# Side-chain changes in a minibinder against a PD(D/E)XK endonuclease domain-containing protein

The target is a bacterial PD(D/E)XK endonuclease domain-containing protein, or possibly one domain of it.

Target sequence: MGNIGLYYVSYRLSQLGWNVMPTARNAKGIDLIAYSLEGPSYVGIQVKSLSKRNAVPLGTNLNKITGDYWVIVYRVVDNPVAFVMTPNEVKQLATRTERSNRVSYWLEPKHYDVDQFRGVWCRIKAQ

Starting binder sequence: NDEETREFVSELLFELLEDKGVSPKKAIKLVLKIAKKLGMDPKEAKKEAEKVLKAFLKEKKKKKQ

Here is the predicted structure of the unmutated complex.
């Protein structure tokens, strides 16, 4: 499931002329490096893959949400739909829940599944 | 860890040198910048980059013979 999302995002970025390389297993907050030799430039991308249109679990600490871009892909197996966001947008739109003194954060579909982010691959730019 | 650093640096640098034809100076510069972004040890990243470049140049020289 996660690997399919990485390949899908890599495919779409490659179509736009990016060179894409997966990171080492322990590279926190970045699943892919996209780079361009025209510049040169590079960006770090986190990919979240979902089988269906669900909330994305963000964990218990929003400060661990890093990288340059966050790409969410749902229906990753058969009809992928991607949403291109930044870590700041993810943190700003996160829903906080608290149960038995445990805090968790989620990114709900109503916040990410919007025209601003849907399929807008051109949002991914060099800094 | 150092093993993950060496693996990433070698794979990216080799791609830049062999597949993309980037000059050694530019390739090492880009690899080290990306390694830093990923939080990798700069001493280990530089050590591995120099090792890979040396091996690449040695192998390229053999192919001309």
């Amino acid at each position: 499931m996660g690997n399919i999302g990485l390949y899908y995002v890599s495919y779409r970025l490659s179509q736009l002329g990016w060179n894409v390389m997966p990171t080492a297993r322990n590279a926190k907050g970045i699943d892919l490096i996209a780079y361009s030799l025209e510049g040169p430039s590079y960006v770090g991308i986190q990919v979240k893959s979902l089988s269906k249109r669900n909330a994305v679990p963000l964990g218990t600490n929003l400060n661990k949400i890093t990288g340059d871009y966050w790409v969410i892909v749902y229906r990753v197996v058969d009809n992928p739909v991607a949403f291109v966001m930044t870590p700041n947008e993810v943190k700003q739109l996160a829903t906080r829940t608290e149960r038995s003194n445990r805090v968790s954060y989620w990114l709900e579909p109503k916040h990410y599944d919007v025209d601003q982010f849907r399929g807008v691959w051109c949002r991914i730019k060099a800094q | 860890n150092d093993e993950e650093t060496r693996e990433f640096v070698s794979e990216l640098l080799f791609e830049l040198l062999e597949d993309k034809g980037v000059s050694p100076k530019k390739a090492i510069k880009l690899v080290l910048k990306i390694a830093k972004k990923l939080g990798m040890d700069p001493k280990e990243a530089k050590k591995e980059a120099e090792k890979v470049l040396k091996a690449f140049l040695k192998e390229k020289k053999k192919k001309k013979q």

All structures and statements about binding come from computed models of the interface, and none has been checked by experiment.

## The binder helices against target I33, Y35 and Y42

Trial 1, E4->Y + L30->I, is predicted to bind more weakly than the starting design. Originally, binder E4 in helix 1 only grazes target R25 and N26, while L30 in helix 2 rests on target P40 and Y42. The variant cannot be placed reliably on the target, so its contacts are unknown. The parent sequence, meaning the best design so far, stays unchanged until a variant improves on it.

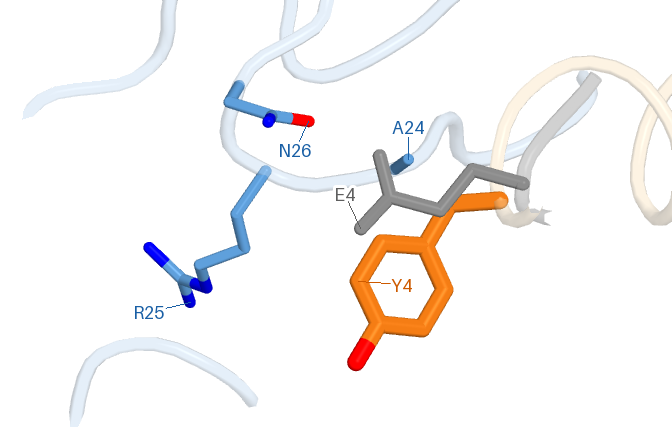
Binder change E4->Y is shown with the old side chain in gray, the new one in orange, and target A24, R25 and N26 in blue. In every panel, a dashed line is a polar contact in that particular model; the description keeps to bonds found in a majority of the models.

In trial 2, L30->V is made alone, and computed binding goes down. No dependable pose emerges, but valine is shorter than leucine and less favorable in a helix, so it may cover target P40 and Y42 less well.

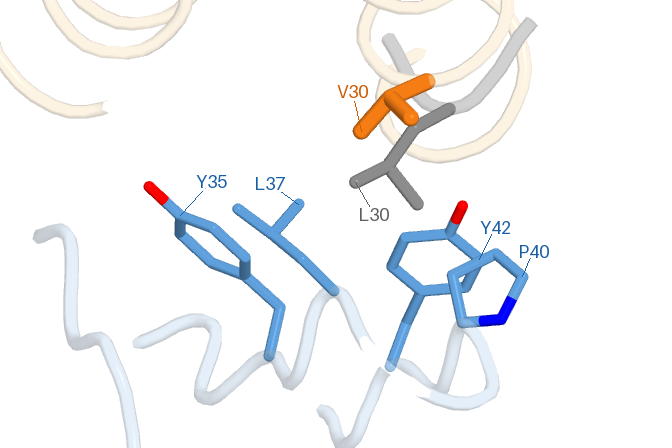
Binder change L30->V is shown with target Y35, L37, P40 and Y42.

Trial 3, E15->I + I34->M, is predicted to be strongly deleterious. Isoleucine cannot reproduce the hydrogen bond from binder E15 to target Y35, and methionine puts a flexible chain where I34 fits against target I33 and Y42. With the variant's placement uncertain, either change could be responsible.

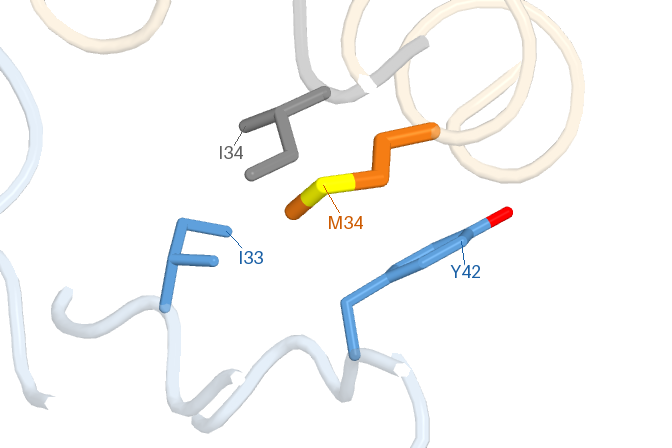
Binder change I34->M appears beside target I33 and Y42.

Trial 4 combines E4->R + L12->F + I34->L and is expected to reduce affinity. It reverses a charge near target R25, enlarges the side chain lying on target M21 and Y35, and alters the branching against target I33 and Y42. The model gives no firm arrangement from which to separate these effects.

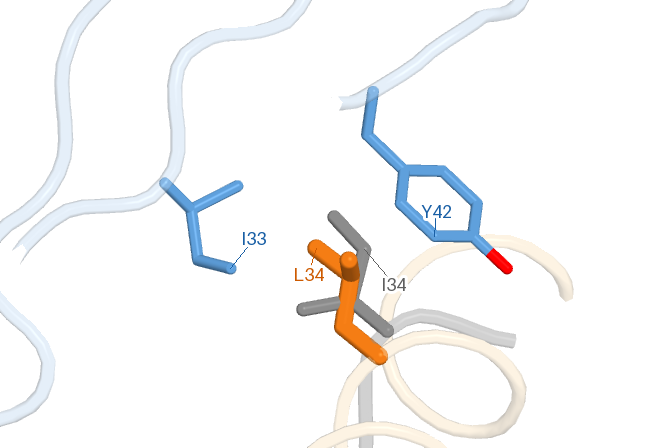
Binder change I34->L is drawn with target I33 and Y42.

With E4->D + K20->P + I34->V, in trial 5, computed binding goes down sharply. In the parent sequence, K20 hydrogen-bonds to target N19 and leans on target L37. Proline cannot make that bond and may distort helix 1, while valine offers less surface to target I33 and Y42. These are inferences, since the variant has no trustworthy pose.

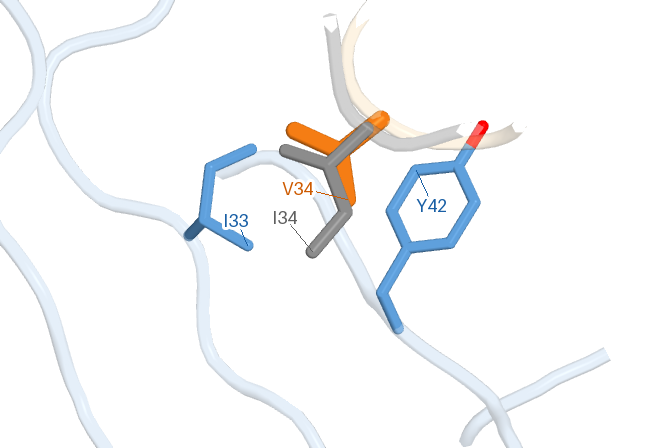
Target I33 and Y42 accompany binder change I34->V.

## Contacts with target D68, N19 and the surface around I30

Trial 6, K37->P, is predicted to be harmful. Binder K37 lies along target Y42 and V43 and forms a salt bridge with target D68. Although the new complex is unresolved, proline lacks both the charge and the reach for that bridge, and probably disturbs helix 2 as well.

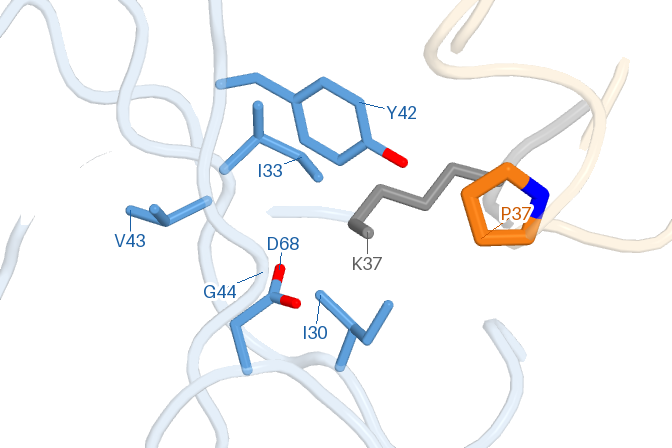
Binder change K37->P is shown among target I30, I33, Y42, V43, G44 and D68.

The variant in trial 7, E15->D + K20->Q, is predicted to bind more weakly. Both changes shorten polar side chains that hydrogen-bond to the target, at Y35 and N19 respectively. The replacements may fall short of these partners, though no reliable structure confirms this.

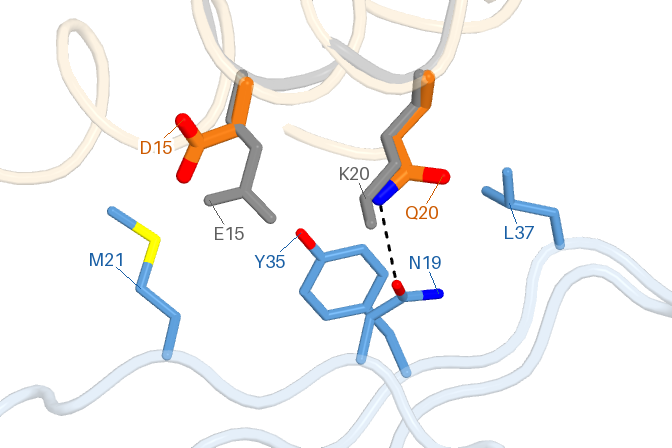
Binder changes E15->D + K20->Q appear with target N19, M21, Y35 and L37.

Trial 8, N1->Q + E11->I + L38->H, is expected to reduce affinity greatly. Binder N1 has no persistent contact and E11 merely brushes target M21, whereas L38 nestles against target T23, I30 and I33. A polar ring on that largely nonpolar patch is the likeliest cause, but the change is not isolated and the pose is doubtful.

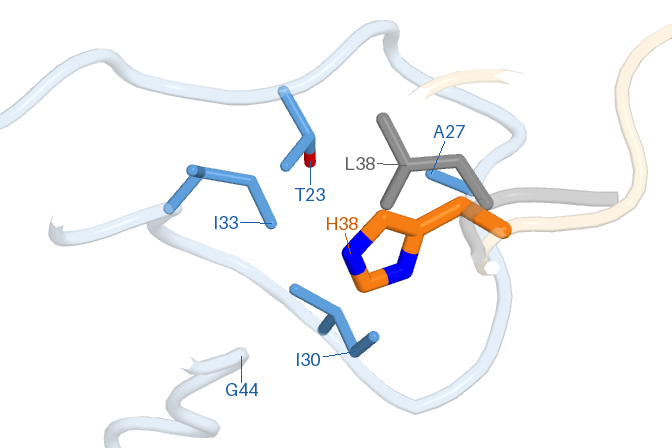
Binder change L38->H is overlaid on the parent sequence's pose, near target T23, A27, I30 and I33.

Trial 9 introduces E15->P + L38->T and is predicted to be very harmful. Proline removes the group that bonds to target Y35 and may kink helix 1, while threonine brings less hydrocarbon to target I30 and I33. Both plausibly contribute, and the model finds no convincing placement.

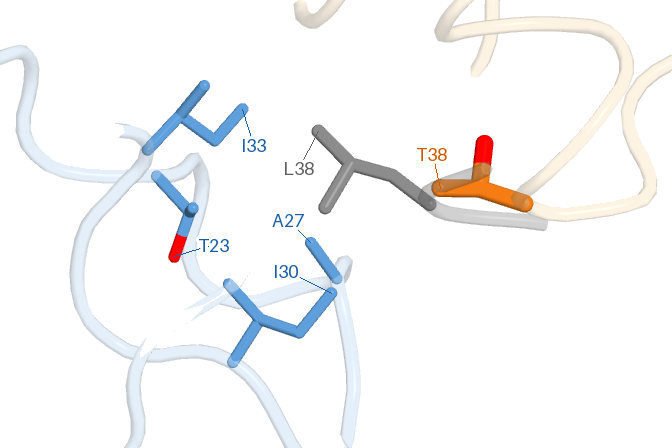
Binder change L38->T is drawn with target T23, A27, I30 and I33.

## Helix 2 and the target strand around Y42

In trial 10, E4->L + L30->Y, computed binding goes down. Leucine removes the negative charge near target R25, and tyrosine brings a ring and a hydroxyl to the site facing target P40 and Y42. Lacking a secure pose, the trial does not show whether the lost charge, the ring or the hydroxyl matters.

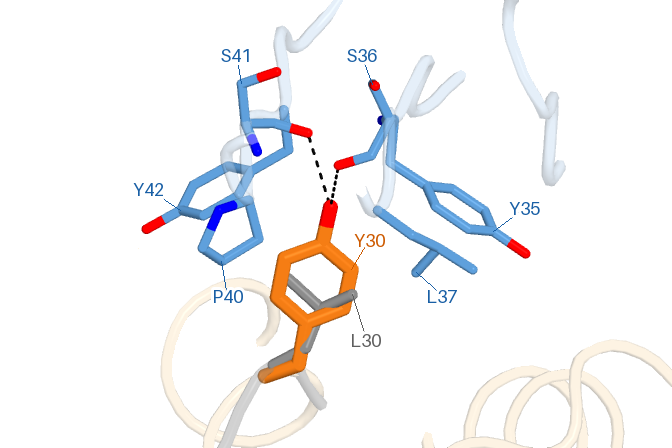
Binder change L30->Y appears with target Y35, L37, P40, S41 and Y42.

Trial 11, E11->Q + K33->R, is predicted to be neutral. Binder Q11 sits against target M21 more fully than glutamate does, and R33 lies on target Y42 as lysine does. Both positions seem to tolerate similar long polar residues, but neither change is kept.

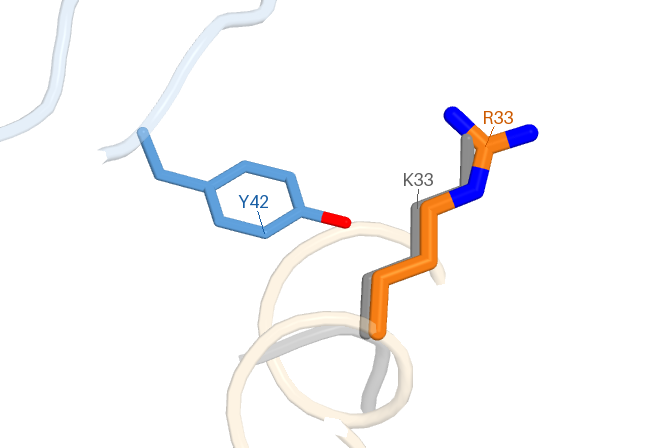
Binder change K33->R is shown beside target Y42.

Trial 12 makes the single change K37->Y, and the variant is predicted to bind much more tightly. Tyrosine gives up the salt bridge and the contact with target V43, but spreads across target I30, I33, Y42 and G44. It hydrogen-bonds to target D68 and the backbone of target G44, while its own backbone bonds to target K28. Elsewhere, binder F8 reaches target P22, the L38 backbone bonds to target N26, and K33 draws back from target Y42.

The gain probably arises because the ring covers nonpolar surface while the hydroxyl finds polar partners at its edge. This variant becomes the parent sequence.

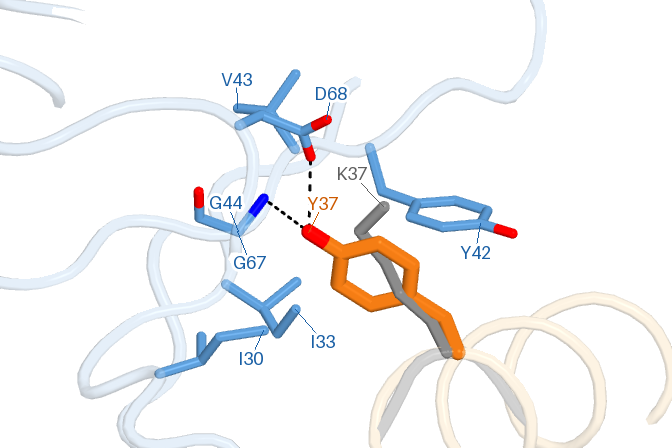
Binder change K37->Y is shown among target I30, I33, Y42, G44 and D68.

Trial 13 adds K33->Y + I34->Y and is predicted to be highly deleterious. Binder K33 now hardly meets target Y42, but I34 still fits against target I33 and Y42. A ring at position 34, one helical turn from binder Y37, may crowd this site, although the variant's geometry is too uncertain to tell.

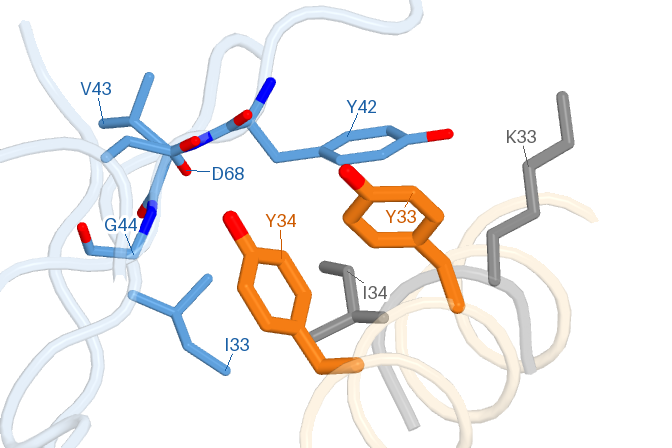
Binder changes K33->Y + I34->Y are drawn with target I33, Y42, V43, G44 and D68.

## Target M21, Y35 and the loop from T23 to I30

Computed binding goes down steeply in trial 14, F8->N + E15->P + L38->D. In the parent sequence, F8 covers target M21, P22, T23 and I33, E15 bonds to target Y35, and L38 contacts target T23, N26, I30 and I33. No credible pose remains, perhaps because two hydrophobic contacts turn polar while proline interrupts helix 1.

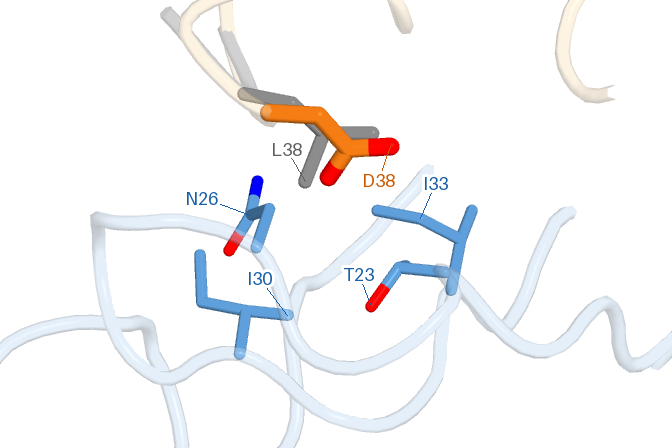
Binder change L38->D is superimposed on the parent sequence's pose, with target T23, N26, I30 and I33.

Trial 15, L12->F + L30->F + M40->Y, is expected to enhance affinity. Binder F12 retains the contacts with target M21 and Y35. Where L30 meets only target P40, F30 also reaches target Y35, S41 and Y42. In the loop after helix 2, M40 has no lasting contact, but Y40 rests on target A24 and N26 and hydrogen-bonds to the A24 backbone.

Binder E4 also settles against target A24 and R25, and K33 returns to target Y42, while the contact with target P22 and the backbone bonds to target K28 and N26 are lost. Broader aromatic coverage plausibly outweighs these losses, though no single change can be credited. All three enter the parent sequence.

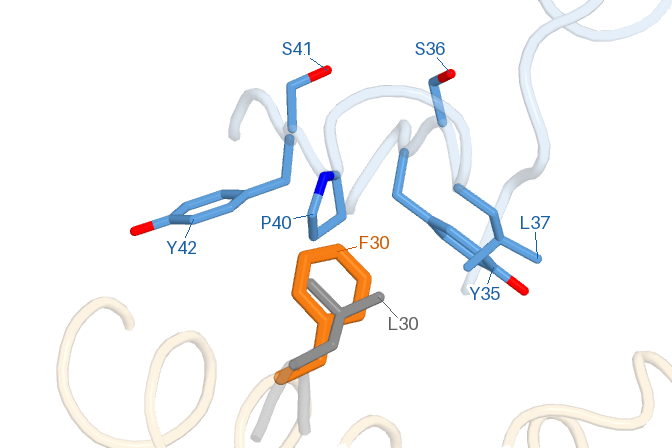
Binder change L30->F appears with target Y35, L37, P40, S41 and Y42.

Trial 16, E4->D + E11->A, is predicted to be beneficial. Whereas binder E4 simply lies against target A24 and R25, D4 forms a salt bridge with R25 and a hydrogen bond to target N26. Alanine largely surrenders the contact of E11 with target M21. Binder E7 now meets target A24, L38 meets target A27, and Y40 bonds to the backbone of target R25. The shorter acid may position its charge better for this loop, but its effect is not separated from that of alanine. Both changes are carried forward.

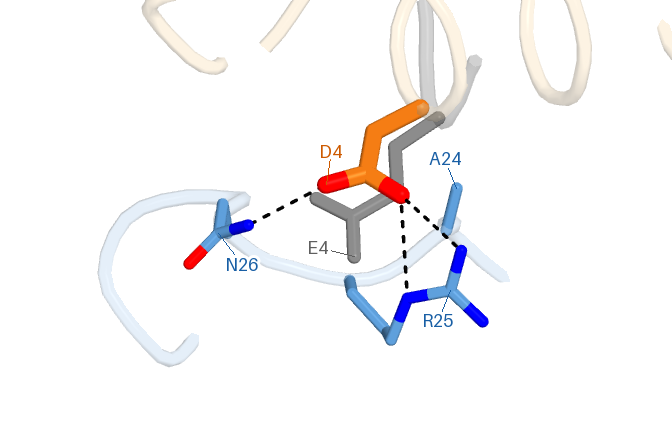
Binder change E4->D is shown with target A24, R25 and N26.

In trial 17, F12->V + I34->M, the binder is predicted to bind far more weakly. Binder V12 still touches target M21 and Y35, and M34 keeps target I33 and Y42 while adding Y35, so these contacts do not explain the decline. Helix 1 may shift, since binder F8 and A11 gain contacts while D4 loses its bond to target N26, E7 leaves target A24 and E15 leaves target M21.

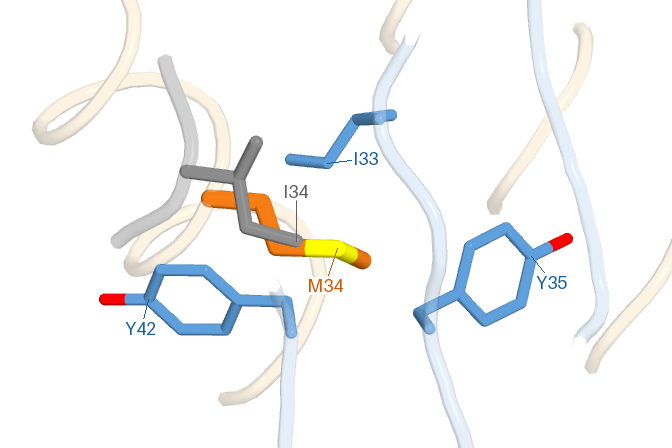
Binder change I34->M is drawn beside target I33, Y35 and Y42.

## The target surface from Y42 to L37 and N19

Trial 18, K33->Q, is predicted to be harmless, with no real gain. Glutamine lies on target Y42 as lysine does, suggesting that the charge is dispensable. Small rearrangements appear to cancel: binder Y37 regains its backbone bond to target K28, for example, while D4 loses its bond to target N26. The parent sequence retains lysine.

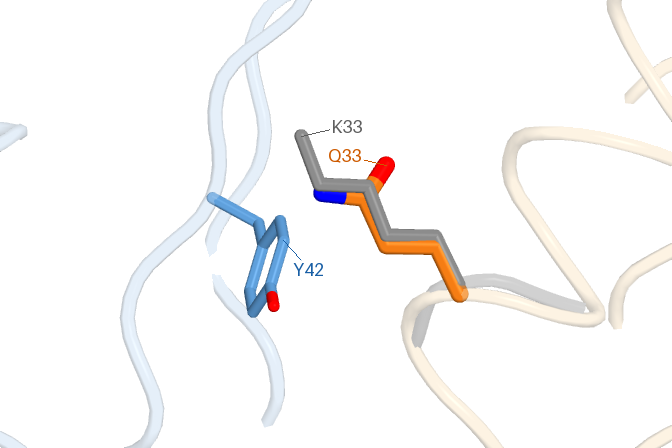
Target Y42 is shown next to binder change K33->Q.

Trial 19, L16->K + V22->L, is expected to reduce affinity substantially. Binder L22 preserves the loop contact with target L37, and K16 keeps leucine's contact with target Y35 while adding a hydrogen bond to it. However, binder E15 loses its own bond to Y35 and its contact with target M21, and K20 loses its bond to target N19. The new lysine may disrupt this polar network, although the larger residue at position 22 could also contribute. Neither change is retained.

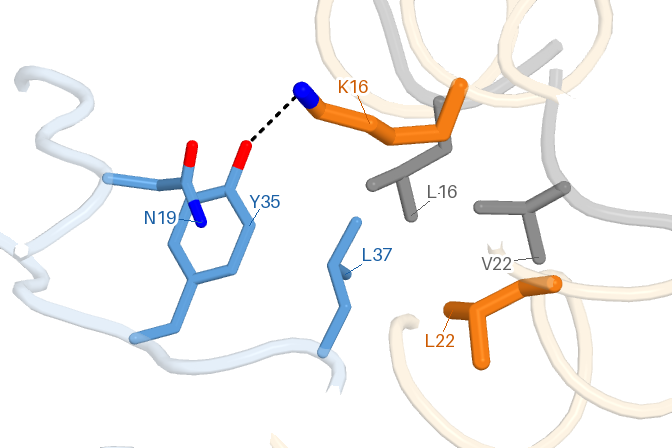
Binder changes L16->K + V22->L appear with target N19, Y35 and L37.

## The interface as a whole

The best design is that of trial 16, which carries E4->D + E11->A + L12->F + L30->F + K37->Y + M40->Y and is predicted to bind much more tightly than the starting design. Both E4->D and L12->F also occur in rejected variants, so a poor combination does not rule out each of its parts.

Final binder sequence: NDEDTREFVSAFLFELLEDKGVSPKKAIKFVLKIAKYLGYDPKEAKKEAEKVLKAFLKEKKKKKQ

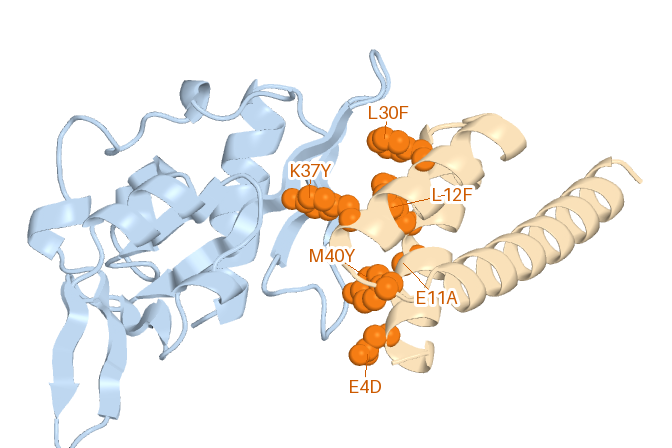
The final complex is shown with the target in pale blue, the binder in pale orange and the side chains that differ from the start as orange spheres.

The predictions favor a binder that covers target M21, I30, I33, Y35 and Y42 with hydrophobic side chains and makes hydrogen bonds around them. The clearest preference is tyrosine at binder position 37, which combines packing with bonds to target G44 and D68. Aromatic residues at binder positions 12, 30 and 40 are favored as a group, as is aspartate at 4, facing target R25 and N26, together with alanine at 11. Position 33 accepts several long polar residues.

The predictions also favor retaining the binder's hydrophobic F8, L16, I34 and L38, and the long polar E15 and K20 that reach target Y35 and N19, although this evidence comes entirely from combined changes. They argue against proline within the helices, small or beta-branched residues at positions 12 and 30, reshaping position 34, and polar or charged replacements at positions 8, 16 and 38.